Side-chain substitutions in a minibinder against a rolling circle replication-associated protein

The target is a rolling circle replication-associated protein from Allomuricauda oceanensis.

Target sequence: MYTLESNKLVKEWGSWLGSMSWDYFVTITYKFDVTMKQNQRLMNDLSNYLHSSGEGICVFWVTESAYGKAHTHNHMLVMGPNIYRLIFNFFNKRKLISDKFVRFLKYRKNLGANFYVAKYLGSAYTDYGLINTTLK

Starting binder sequence: MSKKEKKIAYYEKQIRLIKVALDFLSLQLDHDLKKSKKAGGKDKKILKKIKETKRHMKRFREFLKIHEKALEKVKKSN

Predicted structure:
């Protein structure tokens, strides 16, 4: 019963995320293993950084973990003025990324990145968050 | 963690996730309502977006009730 409701919830997330005007689909591959707690702290730092920018920014992020082990990837849907530069500068400052560890793909509604990131929400071994500076 | 504790954690995670979506949708709705008012209430694209946002909010509220009910049932189980 709840498995059916869980699938419907993931589809609603995918549909809702797909209704927004994302600029990029971003994949961050961490150079080192990070724990779920460390990733959450990094995402909180990202949120503070983006809020301080003064720009209207929205980020939906999800991270994946292999069977509850270290997190190796963070997938993001991002939008807002200068979002490419802001995301790149944030991670480059921390020396967590290079061209090899960050991938920015221009968002295309027909490629289904919205459903791709939403599928992780049904897994017990993911973490997620939403950053929204647009309404303060 | 026990099986019961794992189920509780799962439902608490899903409820938190749904509340994050509803918070975002509420802010998006407020933003779009203000934008519609500035456009004189006649911009059909903004009005359509407002209707879609409200529909998403309704669906997430329904999912919230379902998951809150499921959490309560798990907490009361043996």
């Amino acid at each position: 019963m709840y498995t059916l409701e869980s699938n419907k919830l993931v589809k609603e997330w995918g549909s809702w995320l797909g209704s927004m005007s994302w600029d990029y689909f971003v994949t961050i591959t961490y150079k080192f293993d990070v724990t779920m707690k460390q990733n959450q702290r990094l995402m909180n730092d990202l949120s503070n950084y983006l809020h301080s920018s003064g720009e209207g920014i929205c980020v939906f992020w999800v991270t994946e973990s292999a069977y509850g082990k270290a997190h190796t990837h963070n997938h993001m849907l991002v939008m807002g003025p200068n979002i490419y530069r802001l995301i790149f500068n944030f991670f480059n400052k921390r020396k967590l990324i290079s061209d090899k560890f960050v991938r920015f793909l221009k968002y295309r509604k027909n490629l289904g990145a919205n459903f791709y990131v939403a599928k992780y929400l049904g897994s017990a071994y993911t973490d997620y968050g939403l950053i929204n500076t647009t309404l303060k | 963690m026990s099986k019961k504790e794992k189920k509780i954690a799962y439902y608490e995670k899903q409820i938190r996730l749904i509340k994050v979506a509803l918070d975002f949708l509420s802010l998006q709705l407020d933003h779009d309502l203000k934008k519609s008012k500035k456009a004189g209430g006649k911009d059909k694209k903004i009005l359509k977006k407002i209707k879609e946002t409200k529909r998403h909010m309704k669906r997430f509220r329904e999912f919230l009730k379902i998951h809150e009910k499921a959490l309560e049932k798990v907490k009361k189980s043996n």

All structures and binding outcomes described here are computed predictions, not measurements.

Round 1 takes the starting binder as the template, the best design so far, and substitutes Y to M at position 11 and R to Y at position 16, both in helix 1. Y11 has no steady target contact, and R16 grazes the target's D127 and Y128. The pair produces much looser predicted binding and is dropped. The variant has no reliable bound pose, and such sparse original contacts do not explain the loss.

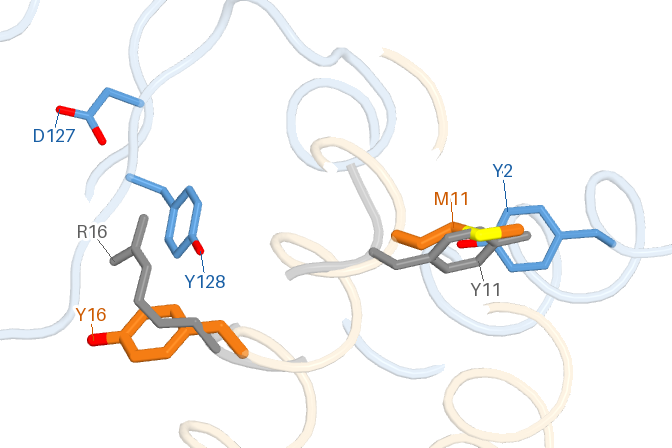
R to Y at 16 and Y to M at 11 near target Y2, D127 and Y128, with old side chains gray, new ones orange and target residues blue. These views use one predicted model apiece and draw its polar contacts as dashes; the description keeps to bonds found in a majority of the models.

Round 2 substitutes I to M at position 18 in helix 1, and H to V at 56 and F to W at 63 in helix 2. I18 touches target L9, H56 hydrogen-bonds to E12 and rests on S15 and W16, and F63 covers K8, L9 and E12. Predicted affinity sinks below the template's, which is kept. The pose is uncertain; valine cannot make the histidine's hydrogen bond, but any of the three could be responsible.

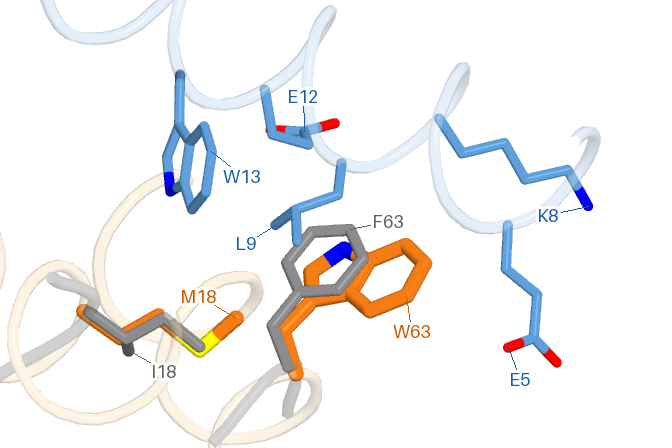
F to W at 63 and I to M at 18, with target K8, L9 and E12.

Round 3 changes helix 1: K to E at position 13, L to I at 17 and F to L at 24. K13 hydrogen-bonds to target S123, T126 and Y128, L17 lies against W13, L121 and Y128, and F24 spans W16, M20, C58, L130 and N132. With these applied, binding is expected to go down, and the template stands. No clear pose emerges. Glutamate cannot donate hydrogen bonds to backbone carbonyls as lysine can, though its share of the loss is unknown.

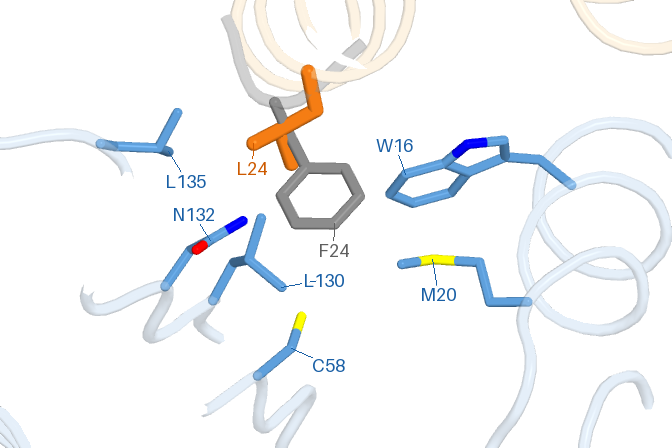
F to L at 24, with target W16, M20, C58, L130 and N132.

Round 4 substitutes only F to A at position 24, removing the ring from that broad target patch. This produces looser predicted binding and is discarded. The binder cannot be placed reliably, plausibly because a methyl group leaves the surface around target W16 and L130 uncovered in this template.

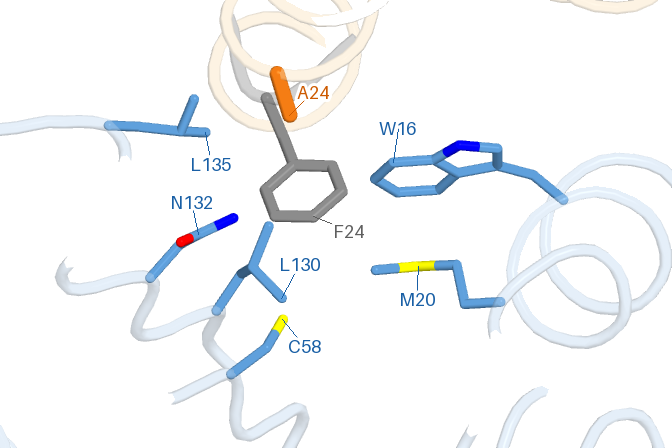
F to A at 24, with target W16, M20, C58, L130 and N132.

Round 5 combines A to E at position 21 in helix 1 with R to K at 59 in helix 2. A21 sits against target W13 and W16, and R59 forms a salt bridge with E12. The variant's predicted affinity falls below the template's, so neither is kept. Its pose is unresolved. Lysine preserves the positive charge, which makes a carboxylate beside two tryptophans the likelier problem.

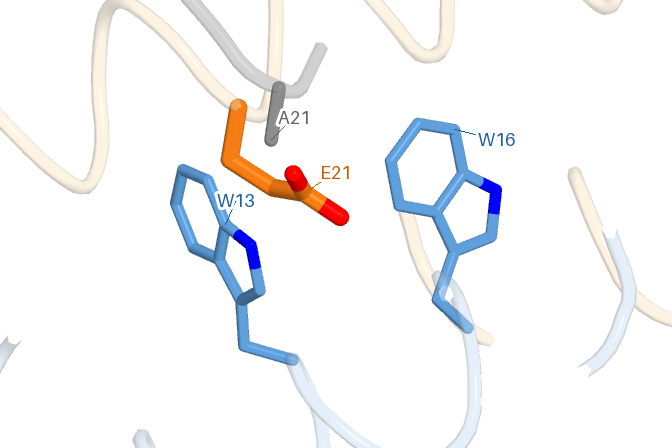
A to E at 21, with target W13 and W16.

Round 6 substitutes Y to L at position 11, L to W at 25 and Q to Y at 28, all in helix 1. Y11 has no steady partner, L25 leans on target W16, and Q28 brushes L135. Binding is expected to drop sharply, and the set is rejected. No dependable pose remains. Two new rings may crowd the interface, although the loss of Y11, shared with round 1, could also matter.

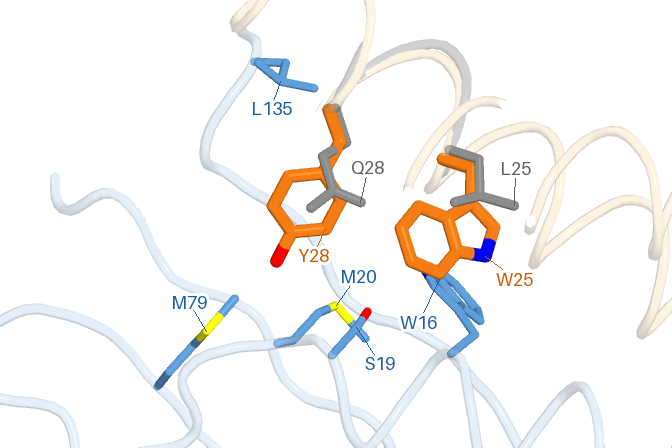
Q to Y at 28 and L to W at 25, laid onto the template's pose near target W16 and L135.

Round 7 substitutes F to Y at position 60 in helix 2, where the phenyl ring nestles among target L9, E12, W13 and W16. This produces far looser predicted binding, and F60 stays. The variant has no trustworthy pose. Since only a hydroxyl is added, the site probably lacks either room or a hydrogen-bonding partner for it.

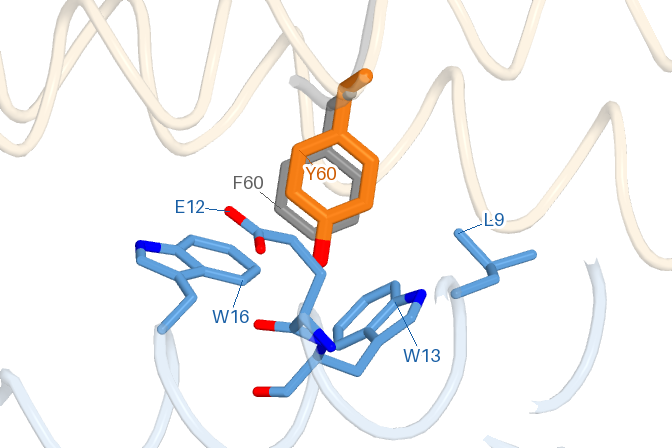
F to Y at 60, with target L9, E12, W13 and W16.

Round 8 pairs F to R at position 60, in the same site, with I to L at 66, where helix 2 touches target E5. Predicted affinity sinks far below the template's, and both are dropped. The pose is again uncertain. Burying a charge among leucine and tryptophan side chains would be costly even with target E12 nearby, though the two substitutions are not separated.

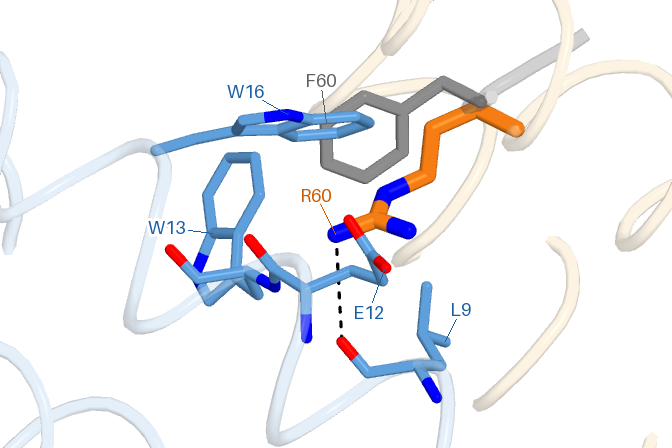
F to R at 60, with target L9, E12, W13 and W16.

Round 9 applies A to E at position 21 alone, where alanine meets target W13 and W16. Binding is expected to go down, so alanine is retained. No reliable pose is found. Glutamate is thus sufficient for a loss like that in round 5, probably because it must shed water to fit against the indole rings.

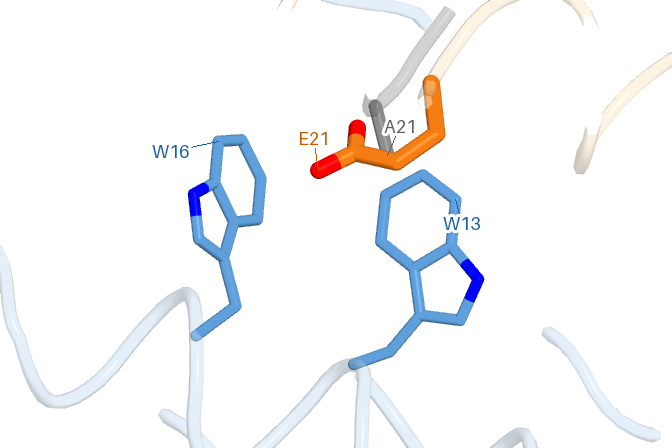
A to E at 21, beside target W13 and W16.

Round 10 substitutes L to Q at position 25, which rests on target W16. This produces much tighter predicted binding, and the variant becomes the template. Q25 still lies against W16, while the binder's Q28 gains a hydrogen bond to that tryptophan and L27 reaches target K136. The binder's K13 loses its backbone hydrogen bond to Y128, and F60 its contact with L9. An amide may suit a partly exposed edge of W16, letting the helix settle differently.

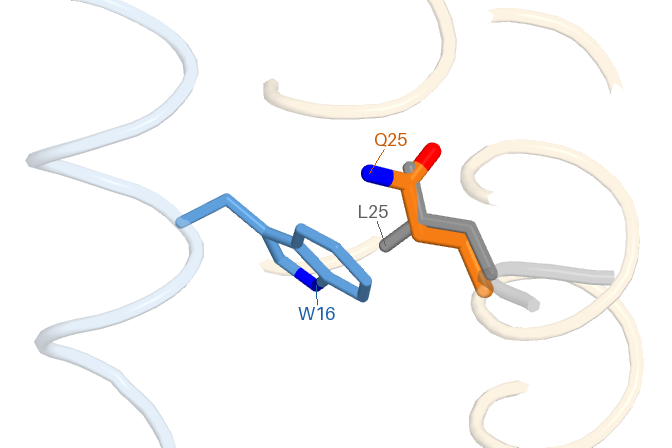
L to Q at 25, with target W16.

Round 11 substitutes V to F at position 20, Q back to L at 25 and F to L at 63. V20 touches target L130, Q25 touches W16, and F63 covers K8, L9 and E12. Predicted affinity slips below the template's, and none is adopted. F20 reaches target W13, Y128, G129 and L130, while L25 and L63 keep the same partners. The binder's F24 loses M20 and C58, and Q14 loses a hydrogen bond to L121. Undoing round 10 is a plausible cause, but is not isolated here.

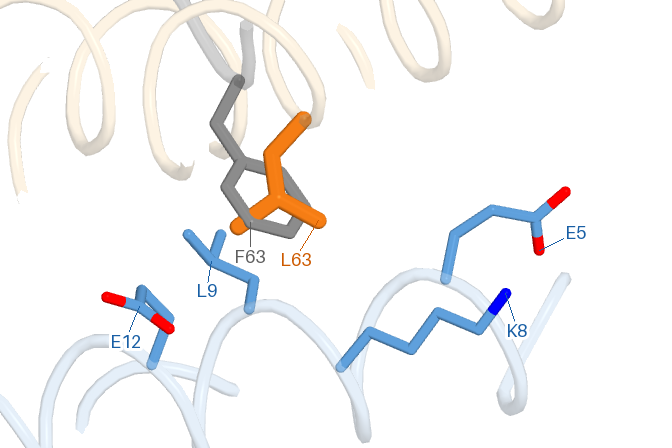
F to L at 63, with target E5, K8, L9 and E12.

Round 12 substitutes Y to F at position 10 in helix 1, which in this template lies against target Y2. Binding is expected to stay about flat, and the template is unchanged. F10 contacts target G122 instead, suggesting that the hydroxyl is dispensable and the ring can find other partners.

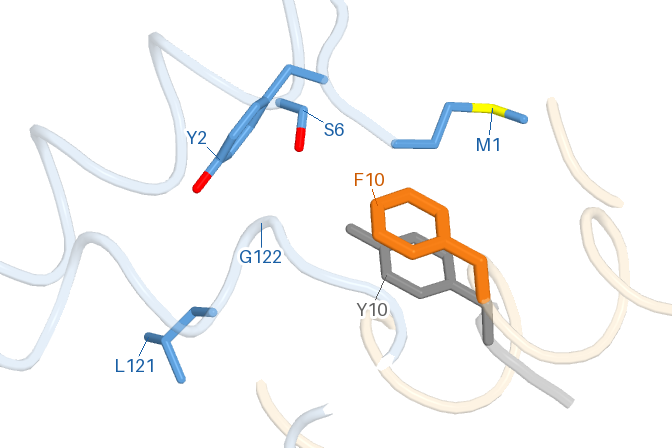
Y to F at 10, with target M1, Y2, S6 and G122.

Round 13 substitutes V to F at position 20, A to P at 21 and H to F at 67 in helix 2. V20 touches target L130, A21 meets W13 and W16, and H67 grazes L9. Together they produce tighter predicted binding and form the new template. F20 again spans target W13, Y128, G129 and L130, P21 keeps both tryptophans, and F67 rests on E5, although F24 loses C58. Broader nonpolar coverage may explain the gain, with no single substitution credited. Proline often disturbs helices, but here it is compact and uncharged like the alanine it replaces.

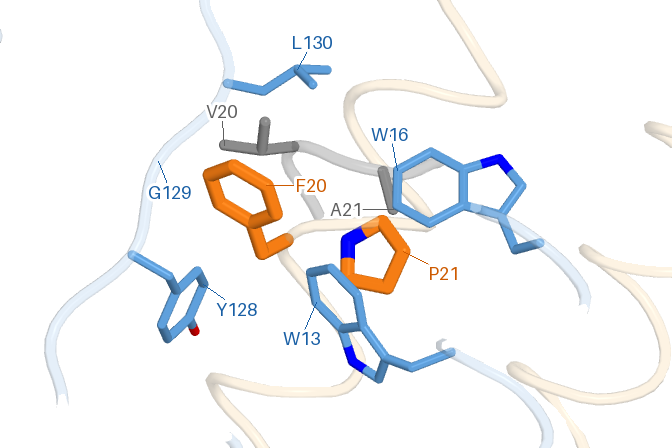
V to F at 20 and A to P at 21, with target W13, W16, Y128, G129 and L130.

Round 14 substitutes K to Q at position 13, R to W at 55 in helix 2 and F to L at 67. K13 hydrogen-bonds to the backbone of target S123, R55 skims S15, and F67 rests on E5. Predicted affinity drops below the template's, which is retained. Q13 only brushes target L121 and S123, W55 gains nothing on S15, and L67 scarcely reaches E5. The lost hydrogen bond and thinner packing may both contribute.

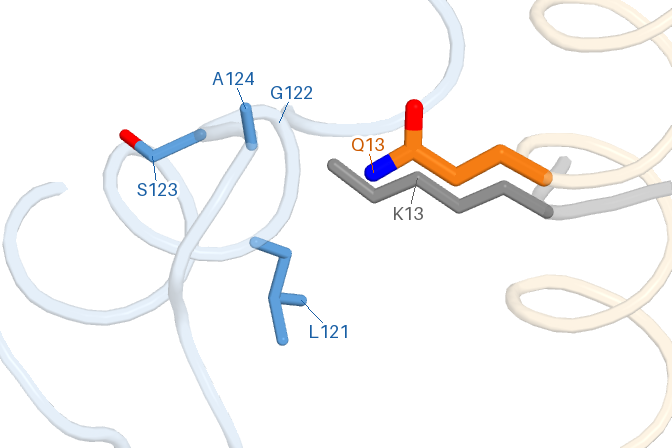
K to Q at 13, with target L121, G122, S123 and A124.

Round 15 substitutes F to E at position 60, among target L9, E12, W13 and W16. Binding is expected to fall steeply, and the substitution is discarded. No credible pose results. Glutamate would remove the ring and put a negative charge beside target E12; like tyrosine and arginine, it brings a polar group into a site that seems to need a nonpolar one.

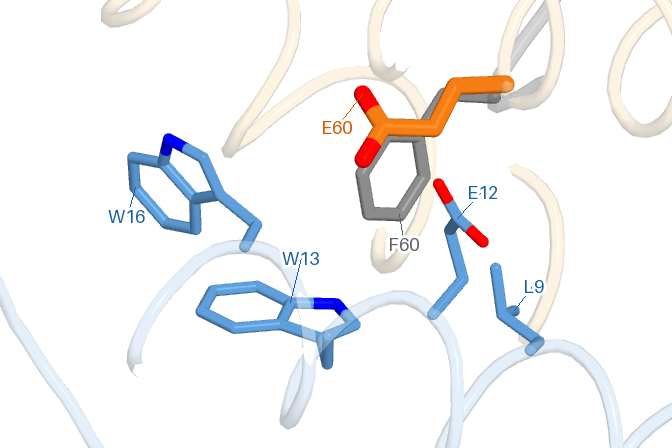
F to E at 60, with target L9, E12, W13 and W16.

Round 16 substitutes Y to F at position 10 and F to Q at 24. Y10 now touches target Y2 and hydrogen-bonds to its backbone, and F24 covers W16, L130, N132 and L135. The pair produces tighter predicted binding and is carried forward. F10 lies on target M1, and Q24 keeps W16 and L130. The binder's K13 gains a hydrogen bond to the L121 backbone, I66 reaches Y2, and F67 reaches S6. Round 12 hints that Q24 matters more, but it used a different template. Unlike alanine, glutamine can span this patch, and F20 may now make a second ring unnecessary.

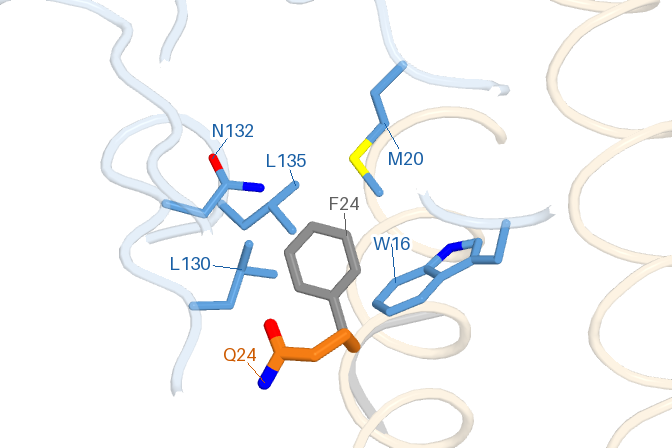
F to Q at 24, with target W16, M20, L130, N132 and L135.

The round 16 design is the best overall, with a confidently modelled interface and predicted binding far tighter than at the start. It carries F10, F20, P21, Q24, Q25 and F67.

Final binder sequence: MSKKEKKIAFYEKQIRLIKFPLDQQSLQLDHDLKKSKKAGGKDKKILKKIKETKRHMKRFREFLKIFEKALEKVKKSN

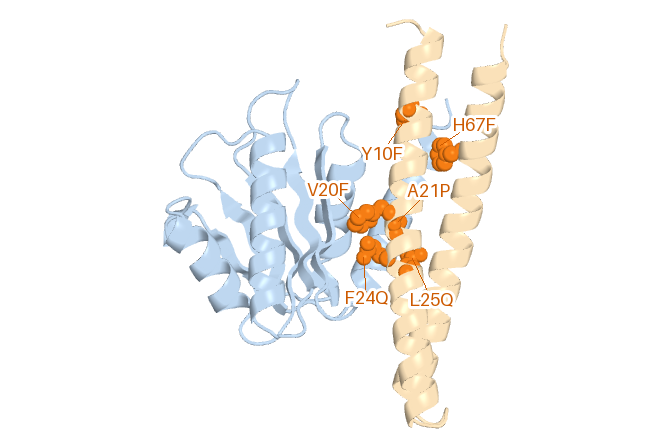
The final complex, with the target pale blue, the binder pale orange and side chains that differ from the start as orange spheres.

The predictions favor a binder that covers the target's L9, W13 and W16 and extends to the strand bearing Y128 and L130. On the binder, they favor phenylalanine at 60, a compact uncharged residue at 21 and glutamine at 25. Phenylalanines at 20 and 67 and glutamine at 24 are supported only in combination. L17, I18 and F63 supply further nonpolar packing, while K13 hydrogen-bonds to the target backbone and H56 and R59 engage target E12, though none of these is tested alone. The predictions argue against a hydroxyl or charge at 60, glutamate at 21, and alanine at 24 in the starting background.